# Mutating a nanobody against Sphingobacterium phosphohistidine phosphatase

The target is phosphohistidine phosphatase from Sphingobacterium.

Target sequence: MDNSKKLYIIRHAKAETIPGINDFDRALTSDGIQQAKQVAAKLSAKLTLDENSMVISSPANRALQTTRIFLDVMGSSSFDIQIEETIYECTYKHMLSIINAIPDHVNHVLLFGHNPTLTDLVEYLTRKAAYLRTSSCAEIRLDGGFTFHMLSGNCADLVQIID

Starting nanobody, numbered sequentially like the target: EVQLVESGGGLVQPGGSLRLSCAASGRTDNTIIMGWYRQAPGKGRELVAGISVRVGTTGYADSVKGRFTISRDNAKNTLYLQMNSLRPEDTAVYYCAFQVQIPGVPLPDFDEYWGQGTLVTVSS

Computed backbone of the complex, before any changes:
């Protein structure tokens, strides 16, 4: 029986690069939408969101679109999304401070953001150099005795990359 | 500019007890996490026990839960690890670590400080 807390770190799906469009507003490509659906289906096979889950996303359009696709595929379209404004331009240490504020009752967290910050965070937590491609999901497991409040360097396992 | 000095390691028989101390000096007012790590020969460093200062909670690795107790004495600026019912697999160099918030920056940031380590050997 695995009571370990898990953190799912997800890079937004492939987004368009159209001249004149503000970076913040860039939307997912059709390929990006399809990629996000495929990864979300794999995650849905092993995770069901409940009242002890949290979903945290960057405010950037491409991240929110990715988050909504994941939630739709996982049968959780109405699940609340906690939008953290600063994830759009943050360091992995700031992202860690957001994670450290997660309440003790929460067991599973989906965190949607951007590279290189997400790749840096995975490496800091697990000591595994794991580059995150668009839509990739790093599944990270905390030792069952630890909470998100004390998550820090080299204290978690990289279970797999779902891509 | 934080210095951490561990003490209390040594040789002990299985089933015995040891108490590790980590004396902290310097600017520790903004500490957010304190922890004890250990590194066994040929293995990576692992977190054994931790305190979240902001929340005031403690956590333990499953391998030591019920046997080890982390505590602190703010007056002495010292972190402790009480280790009971020691086993041969607890043999390692034990390190204390403080995560200290950097004030006055636009986004939350921290420094990590480590002690030199203290060897614990559990052998019959």
């Amino acid at each position: 029986m695995d009571n370990s807390k898990k953190l799912y770190i997800i890079r937004h799906a492939k987004a368009e690069t159209i001249p004149g469009i503000n970076d913040f507003d860039r939307a997912l490509t059709s390929d990006g939408i399809q990629q996000a659906k495929q990864v979300a289906a794999k995650l849905s096979a092993k995770l069901t969101l409940d009242e002890n889950s949290m979903v945290i996303s960057s405010p950037a359009n491409r991240a929110l679109q990715t988050t909504r696709i994941f939630l739709d595929v996982m049968g959780s379209s109405s699940f609340d999304i906690q939008i953290e404004e600063t994830i759009y331009e943050c360091t992995y240490k700031h992202m860690l401070s957001i994670i450290n504020a997660i309440p003790d009752h929460v067991n599973h967290v989906l965190l949607f953001g951007h590279n290189p910050t997400l790749t840096d965070l995975v490496e800091y937590l697990t000591r595994k150099a794991a580059y995150l491609r668009t839509s990739s999901c790093a599944e990270i497991r905390l030792d069952g005795g630890f909470t998100f409040h004390m998550l820090s360097g080299n204290c978690a396992d990289l279970v797999q990359i779902i891509d | 500019e934080v210095q951490l000095v561990e003490s209390g390691g040594g040789l002990v028989q299985p089933g015995g007890s040891l108490r590790l101390s980590c004396a902290a000096s310097g600017r520790t007012d903004n500490t957010i996490i304190m922890g004890w790590y250990r590194q066994a020969p040929g293995k990576g460093r692992e977190l054994v026990a931790g305190i979240s200062v902001r929340v005031g909670t403690t956590g333990y690795a499953d391998s030591v839960k019920g046997r080890f107790t982390i505590s602190r004495d703010n007056a002495k600026n010292t972190l402790y690890l009480q280790m009971n019912s020691l086993r041969p697999e607890d043999t390692a160099v034990y390190y204390c670590a403080f995560q200290v918030q950097i004030p006055g920056v636009p986004l939350p940031d921290f420094d990590e400080y480590w002690g030199q380590g203290t060897l614990v050997t559990v052998s019959s």

All structures and binding effects described here are computed, and none has been measured experimentally.

## G50S and S52D

In the binder's CDR2, Gly50 grazes target Phe146 and Met150, while Ser52 rests on target His149. What do serine at 50 and aspartate at 52 do?

The pair is predicted to weaken binding, so the starting design remains the reference. Asp52 only skims His149 and Met150, and binder Val55 loses its packing with His149. A backbone hydrogen bond from binder Tyr60 to target Gly145 disappears, while another forms from binder Leu47 to target Asn154. The more polar residues may unseat CDR2.

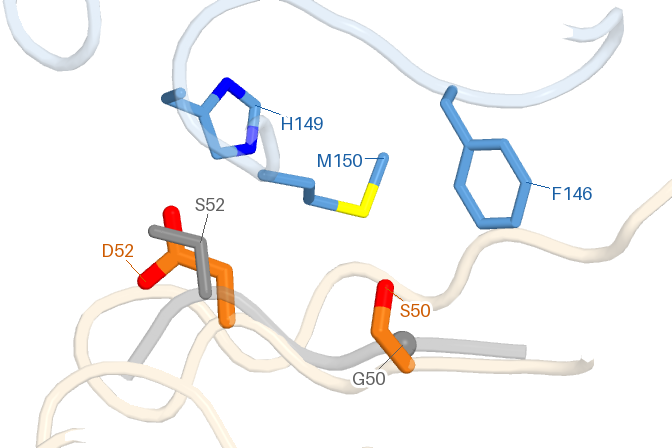
G50S and S52D, with old side chains gray and new ones orange, beside target Phe146, His149 and Met150 in blue. Only one of the repeated predictions is pictured each time, with dashes for its possible hydrogen bonds; only those that persist from model to model count as bonds in the text.

## I33V and F110I

Ile33 in CDR1 lies against target Met150. Phe110 in CDR3 contacts target Lys93 and Leu96, and its backbone hydrogen-bonds to Lys93. Can smaller hydrophobic residues fill these places?

This design is expected to be a far weaker binder. It has no reliable bound pose, though trimming either side chain could leave a gap.

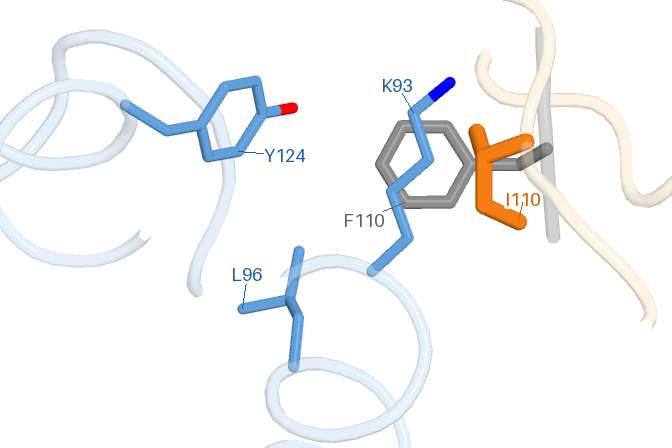
F110I, overlaid on the reference pose, near target Lys93, Leu96 and Tyr124.

## I33Y and V55T

Binder Ile33 and Val55 cover target Met150 and His149, respectively. What if the first becomes aromatic and the second polar?

Binding is predicted to weaken greatly, and the nanobody's placement becomes uncertain. Tyrosine may crowd Met150, or threonine may bury a hydroxyl without a partner.

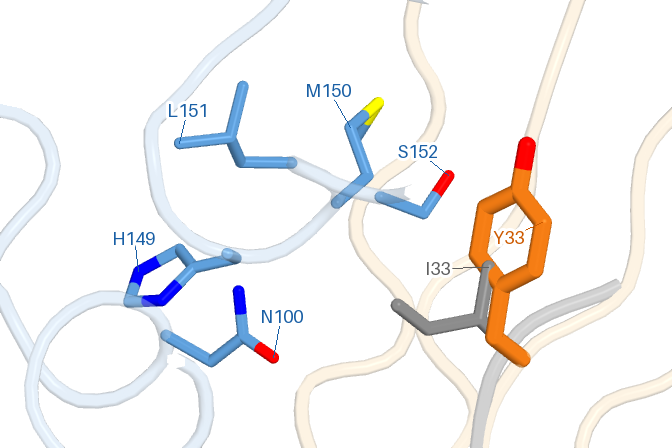
I33Y, overlaid on the reference pose, near target His149, Met150 and Leu151.

## T57W and T58I

Binder Thr57 brushes target Asp104, His149 and Met150, and binder Thr58 just reaches Met150. Would larger hydrophobic side chains make more of these contacts?

The mutations are predicted to weaken binding sharply. No dependable pose shows why, but the added bulk may distort CDR2.

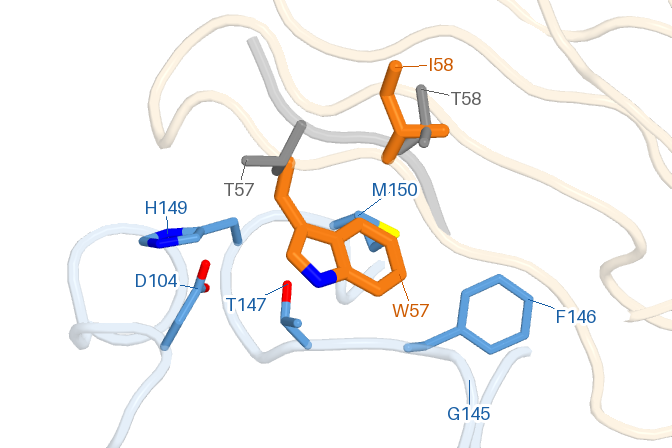
T57W and T58I, superimposed on the reference pose, near target Asp104, His149 and Met150.

## G59M and D109E

Binder Gly59 lightly touches target Gly145, Phe146 and Met150, while binder Asp109 forms a salt bridge with target Lys93. How do longer residues fare?

The result is expected to be a much weaker binder, with no settled pose. Glutamate keeps the charge, so suspicion falls on methionine's bulk, although a longer acid could also misalign the salt bridge.

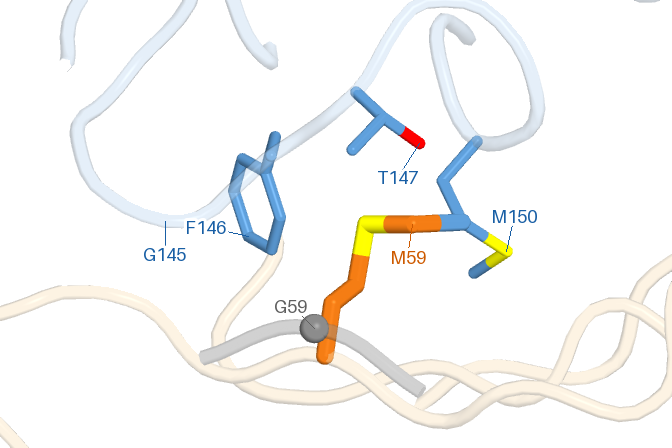
G59M beside target Gly145, Phe146 and Met150.

## S52A and V55P

Binder Ser52 and Val55 both lean on target His149. What follows from removing the hydroxyl and putting proline in the loop?

Together they are predicted to strengthen binding, and this design becomes the reference. Ala52 packs against target Met150 as well as His149, and Pro55 stays on His149. Target Ser152 now hydrogen-bonds to binder Gln99 instead of binder Tyr37. A methyl group probably suits the nonpolar methionine, and proline may steady the loop, but their contributions cannot be separated.

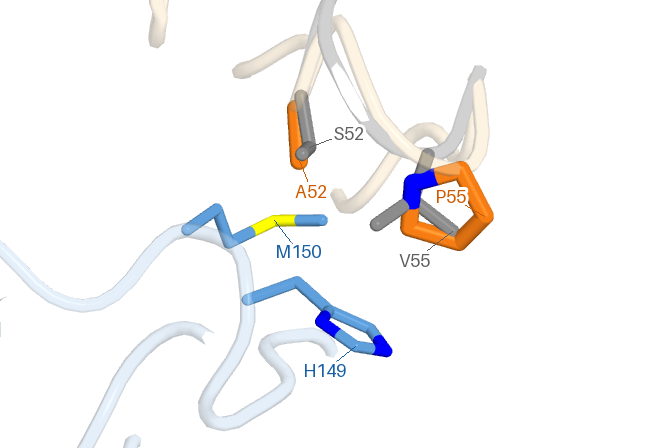
S52A and V55P beside target His149 and Met150.

## L107N and F110L

In CDR3, Leu107 contacts target Thr86 and His94, while Phe110 now sits among target Lys93, Leu96 and Tyr124. Can asparagine and leucine take over?

A far weaker binder is expected, and its position on the target is unresolved. Both mutations remove nonpolar surface, which may loosen CDR3's hold.

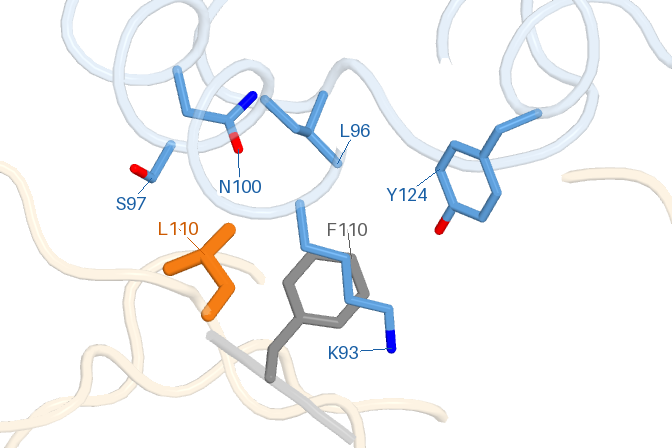
F110L beside target Lys93, Leu96 and Tyr124.

## L107Y and E112D

Binder Leu107 lies on target Thr86 and His94, and binder Glu112 both packs against and hydrogen-bonds to target Tyr124. What about a ring at 107 and a shorter acid at 112?

This design is expected to be a stronger binder, so both mutations join the reference. Tyr107 packs against His94 but not Thr86, and Asp112 keeps both interactions with Tyr124. The contacts alone do not explain the gain; perhaps the ring suits histidine, or the shorter acid gives up less freedom on binding.

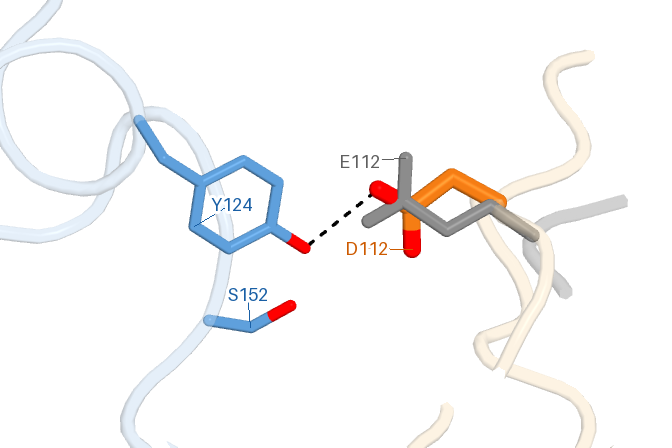
E112D beside target Tyr124 and Ser152.

## G59F and P108L

Binder Gly59 skims target Gly145, Phe146 and Met150, and binder Pro108 nestles against target His94 and Ser97. Is there room for phenylalanine and leucine?

The pair is predicted to weaken binding severely, leaving no trustworthy pose. Phenylalanine may not fit, and losing proline may relax a useful bend in CDR3.

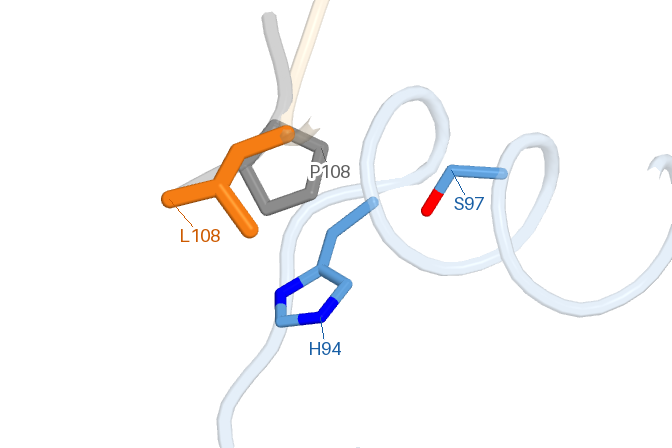
P108L, overlaid on the reference pose, near target His94 and Ser97.

## T58G and P108A

Binder Thr58 grazes target Met150, while binder Pro108 meets target His94 and Ser97. What happens when both shrink?

This design is expected to be a much weaker binder and cannot be placed reliably. Both mutations free the backbone, which could make the bound shape costlier to adopt.

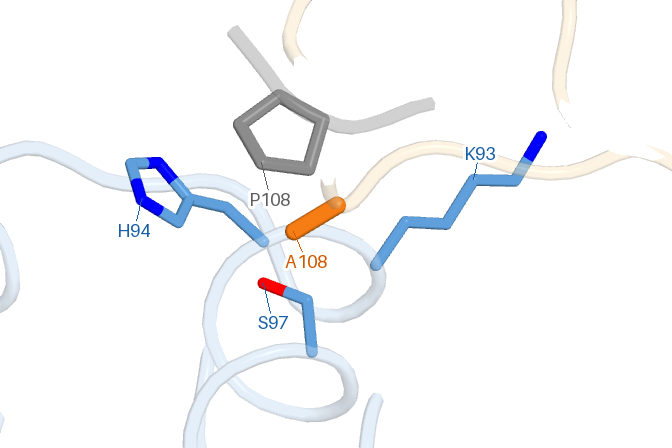
P108A, superimposed on the reference pose, near target Lys93, His94 and Ser97.

## T57L and G59E

Binder Thr57 now brushes only target Met150, and binder Gly59 lies near target Gly145, Phe146 and Met150. What do leucine and glutamate bring?

They are predicted to weaken binding greatly, despite new contacts. Leu57 reaches target His149, while Glu59 packs against target Phe146, Thr147 and Met150 and hydrogen-bonds to Thr147. However, Glu59 also approaches the like-charged target Asp104. Binder Tyr60 loses its backbone bond to Gly145, and binder Asp62 shifts from target Asp143 to Gly144 and Gly145. Repulsion and a displaced backbone may outweigh the additions.

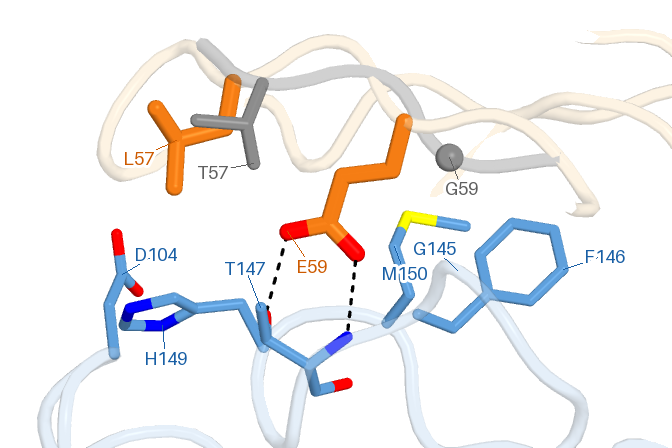
T57L and G59E near target Asp104, Phe146, Thr147 and His149.

## G50R and P108A

Binder Gly50 sits close to target Phe146 and Met150, and binder Pro108 rests on target His94 and Ser97. How are arginine and alanine received?

Binding is predicted to weaken sharply, with no credible pose. Arginine may force bulk and charge against a nonpolar patch, and the missing proline may also matter.

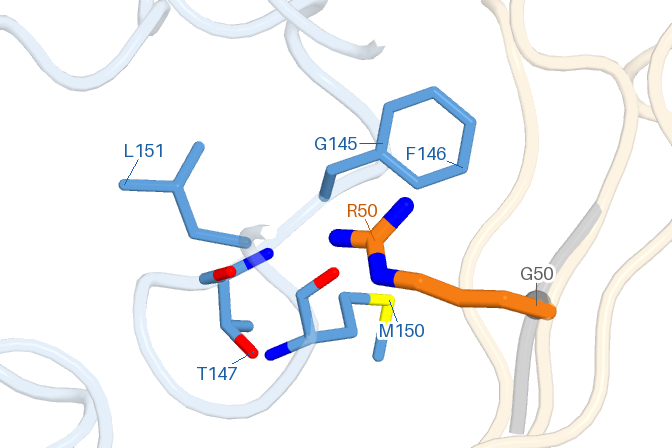
G50R, overlaid on the reference pose, near target Phe146 and Met150.

## I32Q and Q99H

Ile32 in CDR1 has no lasting target contact, whereas Gln99 in CDR3 hydrogen-bonds to target Tyr124 and Ser152. What comes of glutamine at 32 and histidine at 99?

The design is expected to be a stronger binder and becomes the reference. Gln32 still makes no steady contact, and His99 packs against Ser152 without the former hydrogen bonds. These contacts leave the gain unexplained, and either mutation could be responsible.

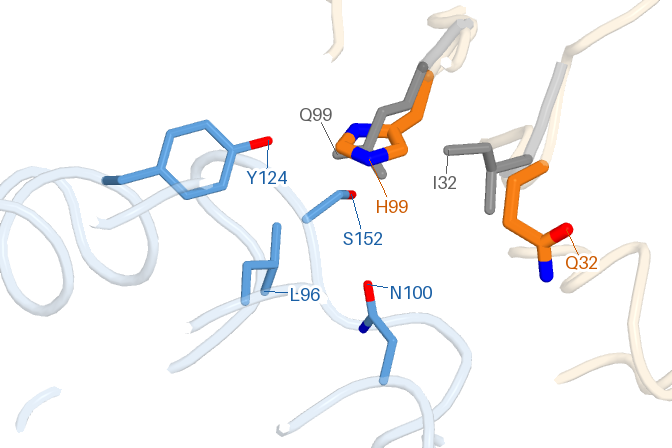
I32Q and Q99H, shown with target Tyr124 and Ser152.

## F110Y and D112L

Binder Phe110 fits against target Lys93, Leu96 and Tyr124, and binder Asp112 hydrogen-bonds to that tyrosine. What if the ring gains a hydroxyl and the acid becomes leucine?

The mutations are predicted to weaken binding drastically, and the pose becomes uncertain. Leucine's side chain cannot hydrogen-bond, and the hydroxyl may not fit a site matched to phenylalanine.

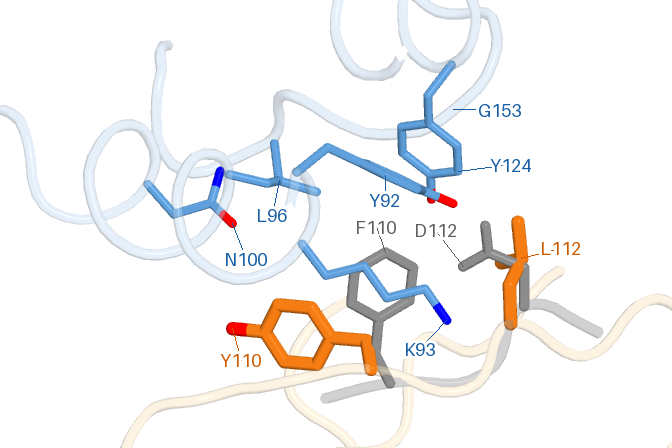
F110Y and D112L, overlaid on the reference pose, near target Lys93, Leu96 and Tyr124.

## R54T and T58N

Binder Arg54 and Thr58 make glancing contact with target His149 and Met150, respectively. Do threonine and asparagine alter anything?

Predicted binding is essentially unchanged, and the reference stays. The new residues touch the same partners just as lightly, suggesting that these side chains contribute little directly.

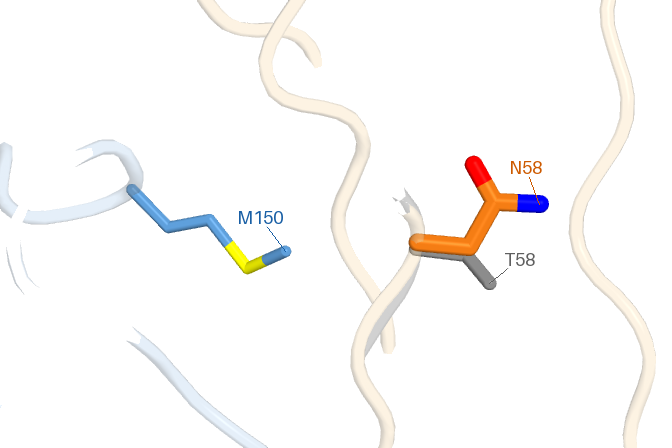
T58N beside target Met150.

## S52A, V55P, L107Y, E112D, I32Q and Q99H together

The best design carries these mutations. It has a confidently modelled interface and is expected to be a far stronger binder than the starting nanobody.

Final sequence: EVQLVESGGGLVQPGGSLRLSCAASGRTDNTQIMGWYRQAPGKGRELVAGIAVRPGTTGYADSVKGRFTISRDNAKNTLYLQMNSLRPEDTAVYYCAFHVQIPGVPYPDFDDYWGQGTLVTVSS

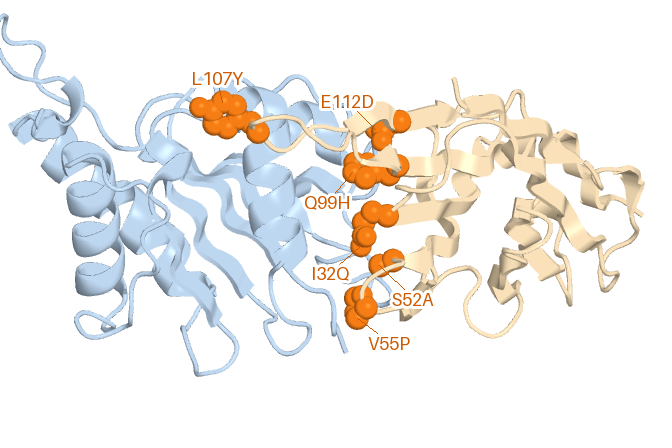
The final complex, with the target pale blue, the binder pale orange and the mutated side chains as orange spheres.

Against target His149 and Met150, the predictions favor nonpolar binder residues of closely matched size: Ile33, Ala52 and Pro55. The framework adds hydrophobic contact through Leu47 and Ala61 on target Phe146, while binder Tyr37, Arg45 and Asp62 hydrogen-bond to target Gly153, Asn154 and Asp143, respectively.

In CDR3 they favor rings and short acids. Tyr107 and Pro108 cover target His94, His99 meets target Ser152, and Phe110 fills the space by target Lys93, Leu96 and Tyr124. Binder Asp109 pairs with Lys93, and binder Asp112 hydrogen-bonds to Tyr124.

The predictions disfavor replacing binder Ile33, Pro108 or Phe110, adding side chains at Gly50 or Gly59, enlarging Thr57, or bringing an acid near target Asp104. Because every mutation comes with a partner, each of these single-position preferences remains an inference.